Changing a minibinder for a bacterial transcriptional antiterminator, one residue at a time

The target is a transcriptional antiterminator from Chitinibacteraceae, possibly one domain of the full protein: MTDYSPISCELHDYLEIACMHRYPLLVERREAPDCLGVALDVFGRHGGEYLRLSTRDGVLDVRLDNLVAITPTEEQARFGRVEYRI

The starting design is a minibinder of 78 residues: SREEGRRRFAARVLAMLKEALRRAEEYGLDPEDRRELRALIEAIERGEYSEESLIEAKDFARRILLRVWYIEQELAAQ

Folding the sequences together gives this model.
């Protein structure tokens, strides 16, 4: 919780929608490679708020203020690419 | 299924609302917010929700939890 910067309510809502529908997401991140994973959960814990993804390499938790963008890869998803950066 | 996803989300929102209420009571936050938190918890426990109402409830709970986080950061800076 020392340096976490909370994202807006609207941007947080997109993550909850993705988890509710279990969308596979292309996740663009700060200072890390893009990753592909199914949205499982959004939660708070010591150190900030996190998006939990099921990736082919296992479960990955991404802190929300490190998100650059998310893009559901499912054809009938309710939204397209959403930008999170600053 | 969509029903399963909504049910999972409802469980998560319920847990979040309960945590927000606990924290709001701990810090003596606005009684009106605490009453609304209790009302939302009761509605979800009765199965009275939609995707839209769950998102709104989540937003409300998150705003309260972020206010608690801010208070704790101020206290830590003293």
């Amino acid at each position: 919780m020392t340096d976490y910067s909370p994202i807006s309510c609207e941007l947080h809502d997109y993550l909850e929608i993705a988890c509710m529908h279990r969308y596979p997401l292309l996740v663009e991140r700060r200072e890390a490679p893009d990753c592909l994973g199914v949205a499982l959960d959004v939660f708070g814990r010591h150190g900030g708020e996190y998006l939990r993804l099921s990736t082919r390499d296992g479960v990955l938790d991404v802190r929300l203020d490190n998100l650059v963008a998310i893009t559901p890869t499912e054809e009938q998803a309710r939204f397209g690419r959403v930008e999170y950066r600053i | 299924s969509r029903e399963e996803g909504r049910r999972r989300f409802a469980a998560r929102v319920l847990a979040m609302l309960k945590e927000a209420l606990r924290r709001a009571e701990e810090y003596g936050l606005d009684p009106e917010d605490r009453r609304e938190l209790r009302a939302l918890i009761e509605a979800i426990e009765r199965g009275e929700y939609s995707e839209e109402s769950l998102i709104e409830a989540k937003d409300f709970a998150r705003r309260i939890l972020l206010r608690v986080w801010y208070i704790e950061q101020e206290l830590a800076a003293q």

Nothing here was measured in a laboratory: the structures and the effects on binding are all computer predictions.

The first variant carried the change R8→H. Position 8 lies in the binder's first helix, where the arginine rested against the target's R22 despite the two positive charges sitting close together. The variant was a poorer predicted binder than the starting design, so R8 was kept. The histidine made only slight contact with the target's R22 and L40. A likely reason is size: histidine is shorter than arginine and covers less of the target's surface.

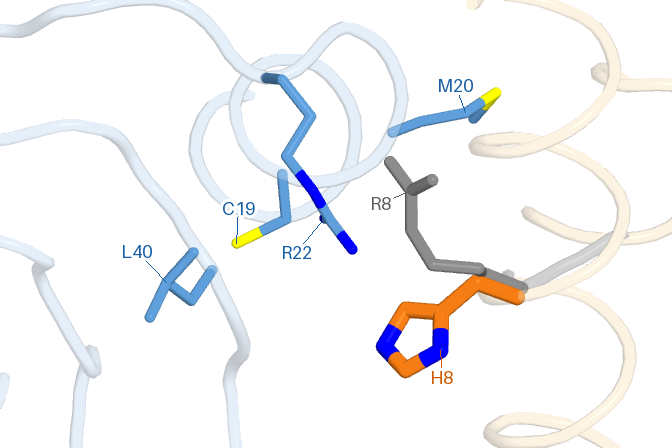
R8→H, with the old side chain in gray, the new one in orange and the target's C19, M20, R22 and L40 in blue. Each close-up shows one of several predicted models, with close polar atoms joined by dashes; the text counts only contacts that most of the models share.

The next variant tested K58→I in the third helix of the binder. K58 hydrogen-bonded to the target's H12, lay along H12 and E16, and formed a salt bridge with D13. The change was computed to be highly unfavorable, and the starting design remained the running best. With isoleucine in place, the model could not settle on a trustworthy placement of the binder. Isoleucine has neither a charge nor a polar group in its side chain, so it probably could not replace what lysine offered to an acidic and polar patch.

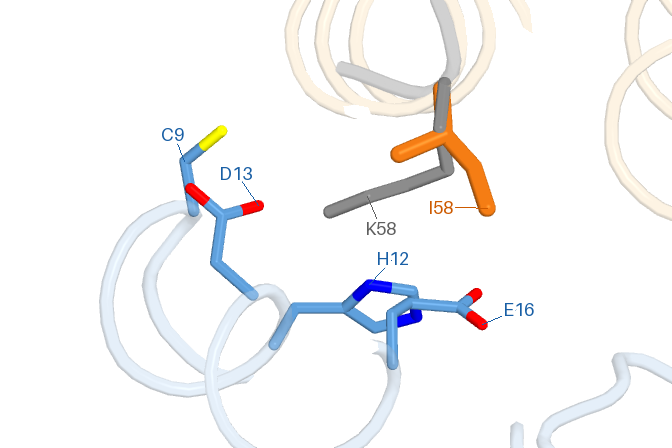
K58→I, laid onto the earlier design's pose, beside the target's C9, H12, D13 and E16.

I55→L, also in the third helix, came next. I55 sat against the target's D13 and I17, one acidic residue and one greasy one. This variant came out ahead in the prediction and became the running best, so L55 was carried forward. The leucine touched the same two target residues as the isoleucine had. The two side chains are equally greasy and differ only in where they branch, so a slightly better fit is possible, but the contacts themselves do not explain the gain.

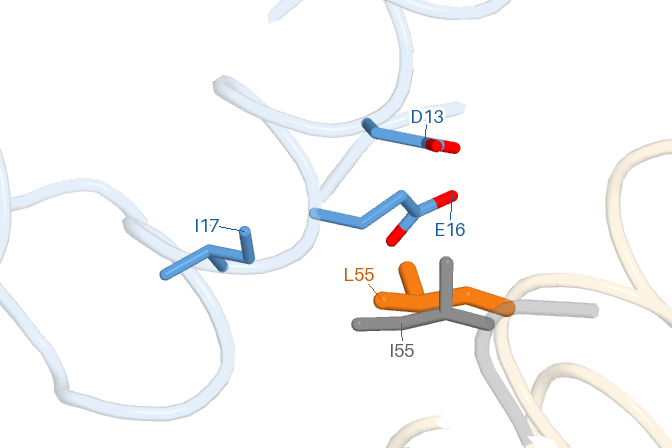
I55→L, with the target's D13, E16 and I17.

Position 8 was then changed again, this time as R8→Y. In the running best, the side chain of R8 hydrogen-bonded to the backbone of the target's M20 and still lay against R22, like charges and all. Predicted affinity decreased, and R8 stayed. The tyrosine only grazed the target's R22 and D41, and the hydrogen bond to M20 was gone. Tyrosine is large and aromatic, so bulk alone does not seem to be enough here; arginine's long, flexible side chain probably suits the spot better.

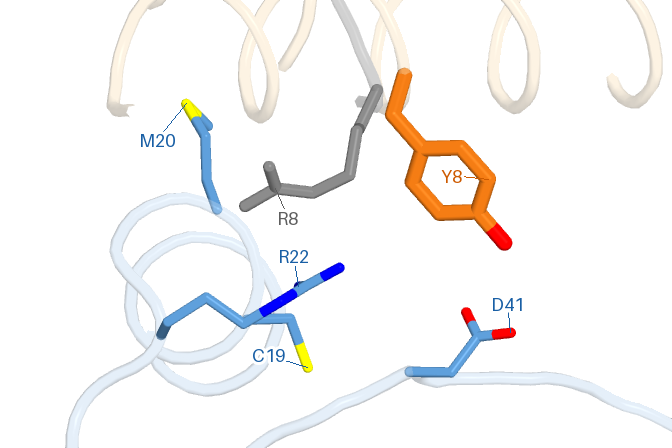
R8→Y, with the target's C19, M20, R22 and D41.

The following variant made the change R12→Q in the first helix. R12 formed salt bridges with the target's E16 and D41, rested on D41, and used its side chain to hydrogen-bond to the backbone of V42. The variant was predicted to bind far more weakly, so R12 was retained. The glutamine still lay against D41 and hydrogen-bonded to the backbone of the target's L40, while several neighboring contacts shifted: L55 moved from D13 toward E16 and M20, and K58 gained a salt bridge with E16 but lost its hydrogen bond to H12. The likeliest cause is lost charge, since glutamine is polar but neutral and cannot pair with two acids as arginine did.

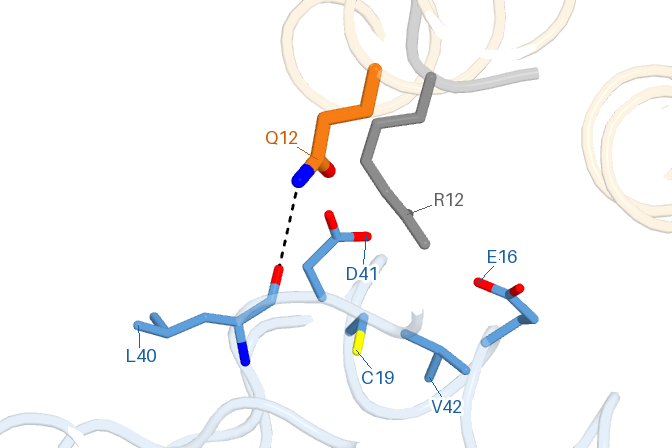
R12→Q, with the target's E16, C19, L40, D41 and V42.

R62→F was tried next, in the third helix. The side chain of R62 hydrogen-bonded to the backbone of the target's I7, lay against H12, and formed a salt bridge with E49. The prediction placed this variant far behind the running best, which was left unchanged. No dependable arrangement of the two proteins emerged. Phenylalanine is bulky and aromatic but uncharged, so it probably could not make up for the lost pairing with the target's E49.

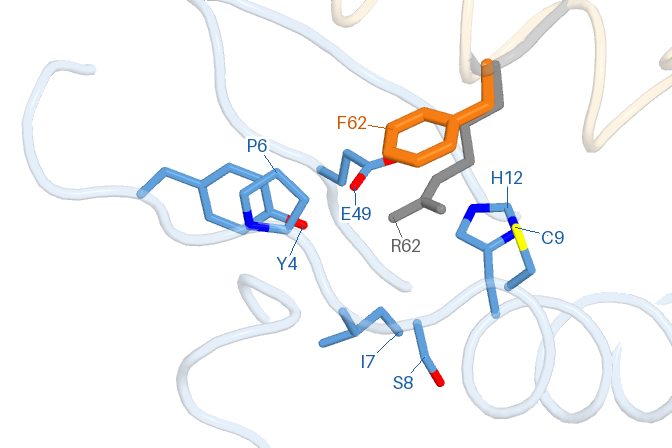
R62→F, laid onto the earlier design's pose, with the target's Y4, P6, I7, S8, C9, H12 and E49.

The same position was then given the opposite charge, with R62→E. The residue being replaced had the same roles as before: the hydrogen bond to the backbone of the target's I7, the contact with H12, and the salt bridge with E49. The change was computed to be strongly unfavorable, and R62 was kept. Again the model gave no binding arrangement worth trusting. Glutamate would bring a negative charge toward the target's negative E49, which would be expected to repel rather than attract.

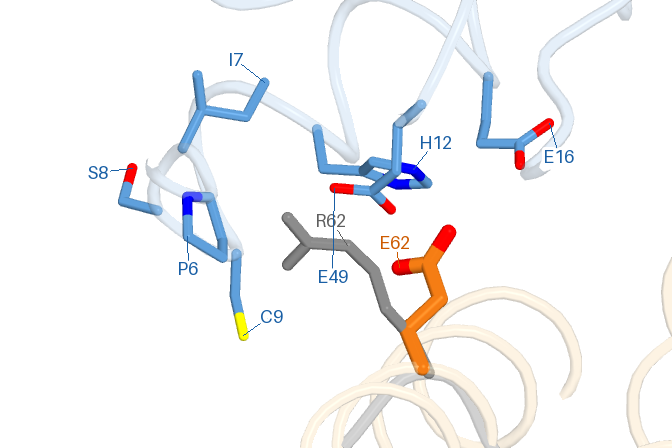
R62→E, laid onto the earlier design's pose, with the target's P6, I7, S8, C9, H12, E16 and E49.

The variant after that changed R6→I, near the start of the first helix. R6 had only a marginal contact with the target's M20. Predicted affinity was essentially unchanged, and the running best kept R6. The isoleucine did settle against M20, a sensible match of two greasy side chains, yet this brought no predicted benefit. The contact may simply lie too near the edge of the interface to matter much.

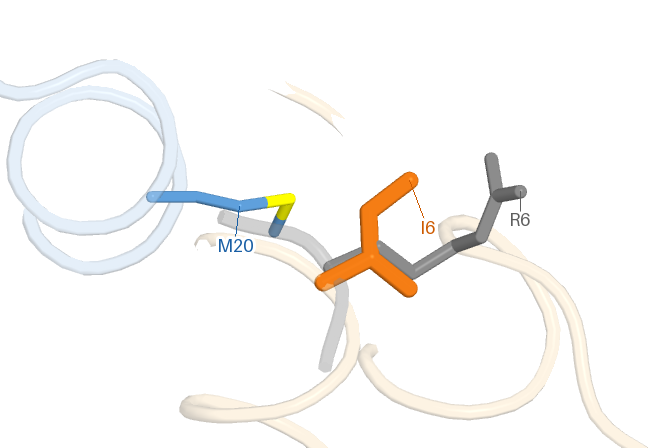
R6→I, with the target's M20.

D59→N followed, in the third helix. D59 rested on the target's C9 and sat close to D13, another negative charge. The variant was a better predicted binder, and N59 was carried forward in the new running best. The asparagine kept the contact with C9 and formed a hydrogen bond with D13; elsewhere, R12 no longer lay against D41. Asparagine is nearly the same size as aspartate but neutral, so the gain probably came from replacing repulsion with a hydrogen bond.

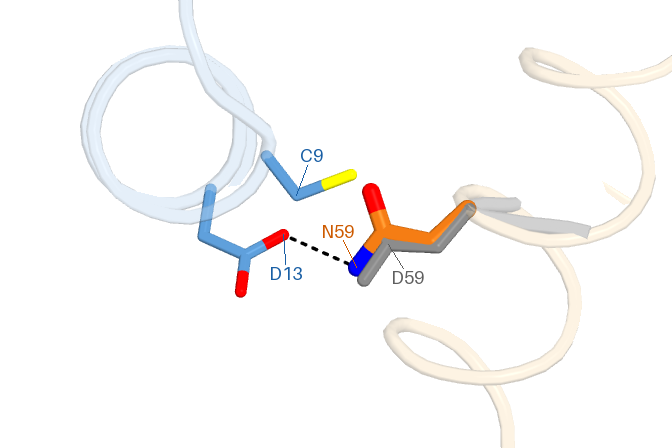
D59→N, with the target's C9 and D13.

Next, position 12 was changed as R12→K. R12 was still forming salt bridges with the target's E16 and D41 and hydrogen-bonding through its side chain to the backbone of V42. The change was computed to be favorable, so K12 entered the running best. The lysine made every one of those same contacts. Keeping the positive charge fits with keeping the binding, but nothing in the contacts shows why lysine should do better than arginine.

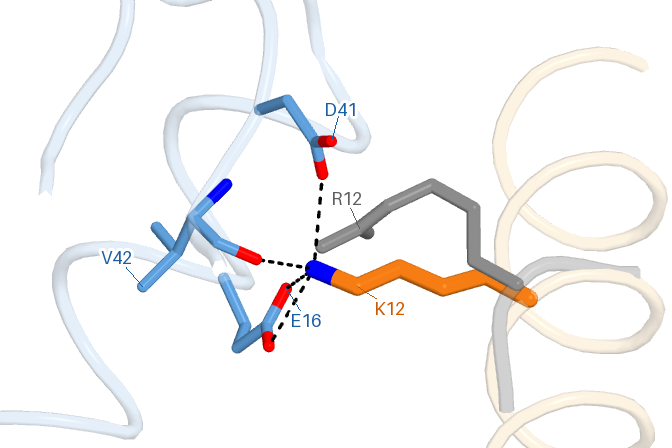
R12→K, with the target's E16, D41 and V42.

Another greasy residue was then placed at position 6, with R6→L. As before, R6 made only a faint contact with the target's M20. The prediction showed no real difference, and R6 remained. The leucine touched M20 just as lightly as the arginine had. Little contact was there to lose and little was gained, which fits the flat result.

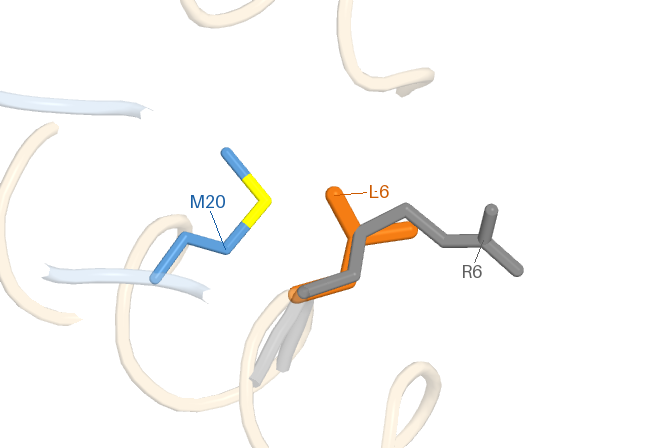
R6→L, with the target's M20.

The next variant introduced L66→E, further along the third helix. L66 lay against the target's P6. This variant came out behind in the prediction, and L66 was kept. The glutamate still touched P6, so the contact itself survived. What changed was its character: a charged side chain is probably a poorer partner for a nonpolar proline than a greasy leucine is.

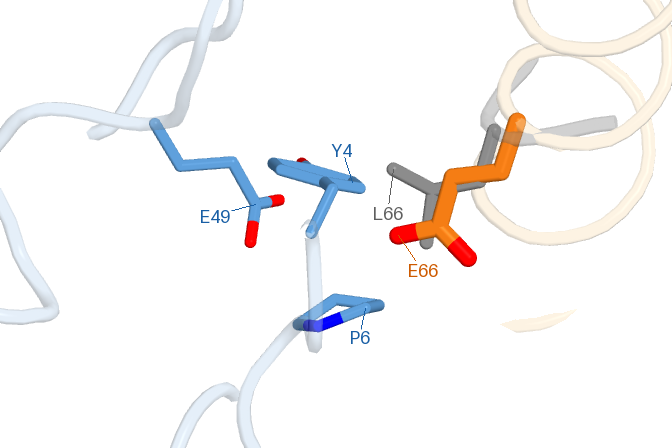
L66→E, with the target's Y4, P6 and E49.

R62→Q then replaced the arginine with a neutral polar residue. In the running best, R62 hydrogen-bonded to the backbone of the target's I7 and to H12, lay against H12, and held its salt bridge with E49. The variant was predicted to bind much more weakly, and R62 stayed in place. The model could not commit to a position for the binder. Glutamine can still form hydrogen bonds, but it has no charge with which to pair with E49, and that loss is the likely reason.

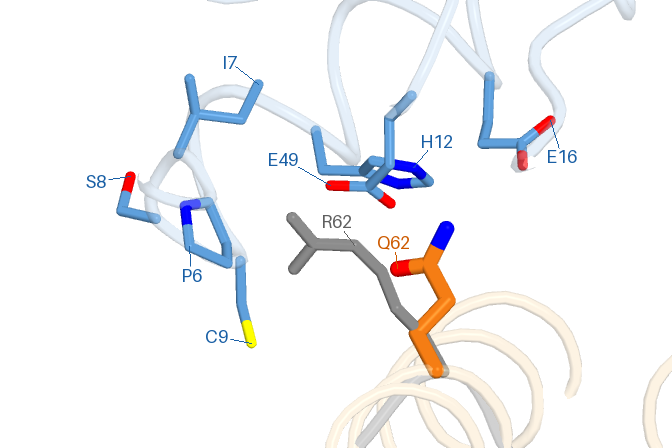
R62→Q, laid onto the earlier design's pose, with the target's P6, I7, S8, C9, H12, E16 and E49.

Position 59 was revisited with N59→R. N59 touched the target's C9 and hydrogen-bonded to D13. Predicted affinity decreased, so N59 was retained. The arginine still rested on C9 and even formed a salt bridge with D13. On paper that looks like an attractive exchange, and the contacts do not explain the loss; arginine's much greater size may have carried a cost that they do not show.

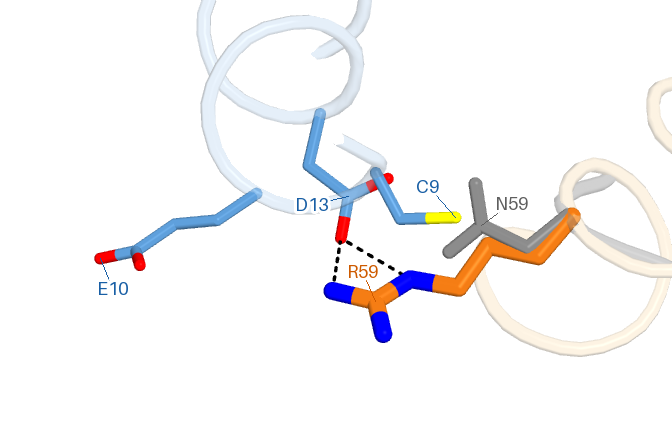
N59→R, with the target's C9, E10 and D13.

The following variant carried R62→N. The arginine's contacts were as before: hydrogen bonds to the backbone of the target's I7 and to H12, packing against H12, and a salt bridge with E49. The change was computed to be very unfavorable, and the running best did not change. The predicted placement of the binder was once more unreliable. Asparagine is both uncharged and much shorter than arginine, so it probably could neither pair with E49 nor span the same stretch of surface.

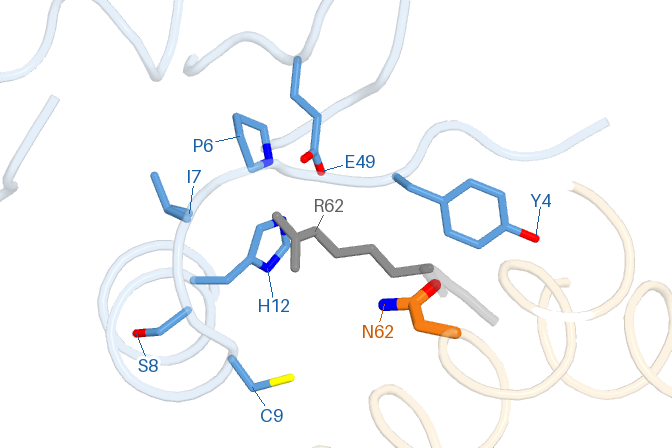
R62→N, with the target's Y4, P6, I7, S8, C9, H12 and E49.

Attention then moved to the binder's first few residues, with R2→A. R2 lay against the target's H21. The variant was predicted to bind about as well as the running best, which kept R2. Alanine, with its very small side chain, had no lasting contact with the target. Losing the arginine's contact cost nothing noticeable, which suggests that it contributed little.

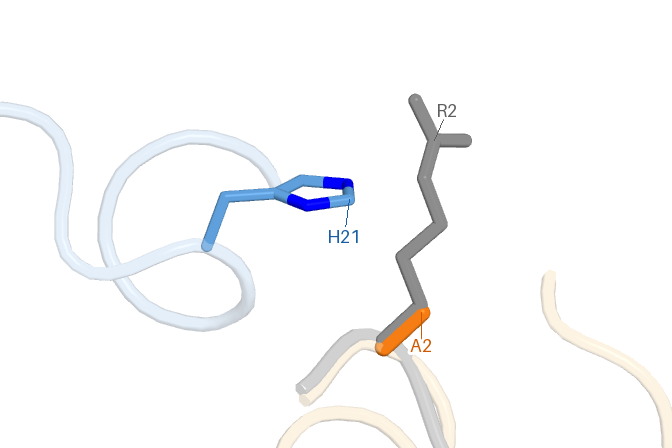
R2→A, with the target's H21.

At the same position, R2→D was tried. The arginine being replaced was again resting on the target's H21. No meaningful change in affinity was predicted, and R2 stayed. The aspartate formed a hydrogen bond with H21, but this new contact did not improve the prediction. An interaction this close to the end of the chain may be too loosely held to count for much.

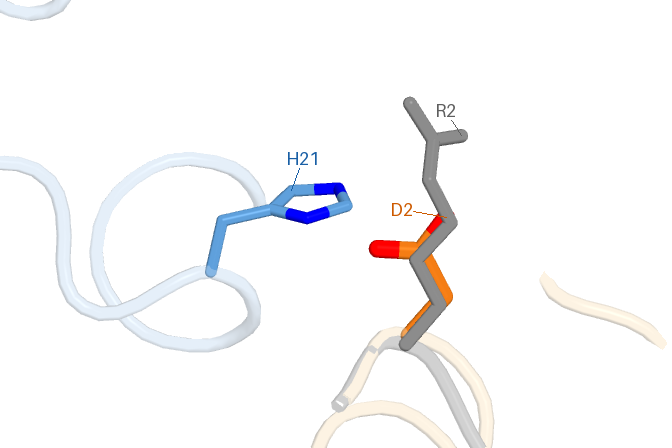
R2→D, with the target's H21.

The next variant reversed the charge at position 12, with K12→E. K12 formed salt bridges with the target's E16 and D41, and its side chain hydrogen-bonded to the backbone of V42. The variant was a far poorer predicted binder, so K12 was kept. The model found no convincing way to dock it. A negative side chain facing two negative target residues would be expected to push away from them.

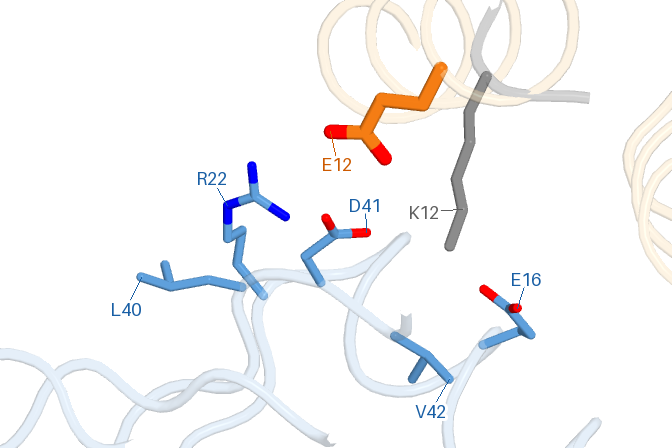
K12→E, with the target's E16, R22, L40, D41 and V42.

That was the last variant. The overall best design is the starting one with I55→L, D59→N and R12→K, and it is predicted to bind far more tightly than the start: SREEGRRRFAAKVLAMLKEALRRAEEYGLDPEDRRELRALIEAIERGEYSEESLLEAKNFARRILLRVWYIEQELAAQ

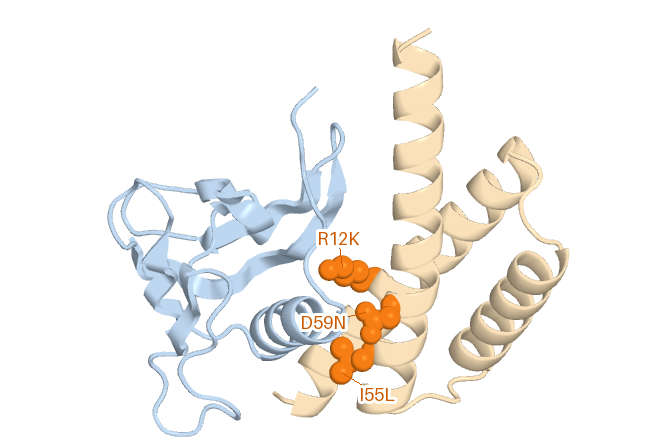
The whole final complex, with the target in pale blue, the binder in pale orange, and the side chains that differ from the start shown as orange spheres.

Taken together, the predictions favor a binder that meets this target's acidic residues with well-placed positive charge. Position 62 needs arginine, near the target's E49, H12 and I7: aromatic, negative and neutral polar replacements all fared far worse. Position 12 needs a positive side chain facing E16 and D41, with lysine ahead of arginine, and neutral or negative residues are best avoided. Position 58 favors lysine beside D13, E16 and H12, though only isoleucine was tried against it.

Positive charge is not the answer everywhere. At position 59, near D13 and C9, neutral asparagine was favored over both aspartate and arginine. At position 8, arginine was favored over histidine and tyrosine even though it sits near the target's R22, so reach and hydrogen bonding seem to outweigh that like charge. Greasy residues suit two places: leucine at 55, against D13 and I17, and leucine at 66, against P6, where a charge was unfavorable. Positions 2 and 6 tolerated every change tried, which makes them poor places to look for affinity but freer ones to adjust for other reasons. The binder's F9 and E51 also touch the target, at E16 and M20 and at M20 and R78 respectively, but they were never varied, so their importance remains an open question.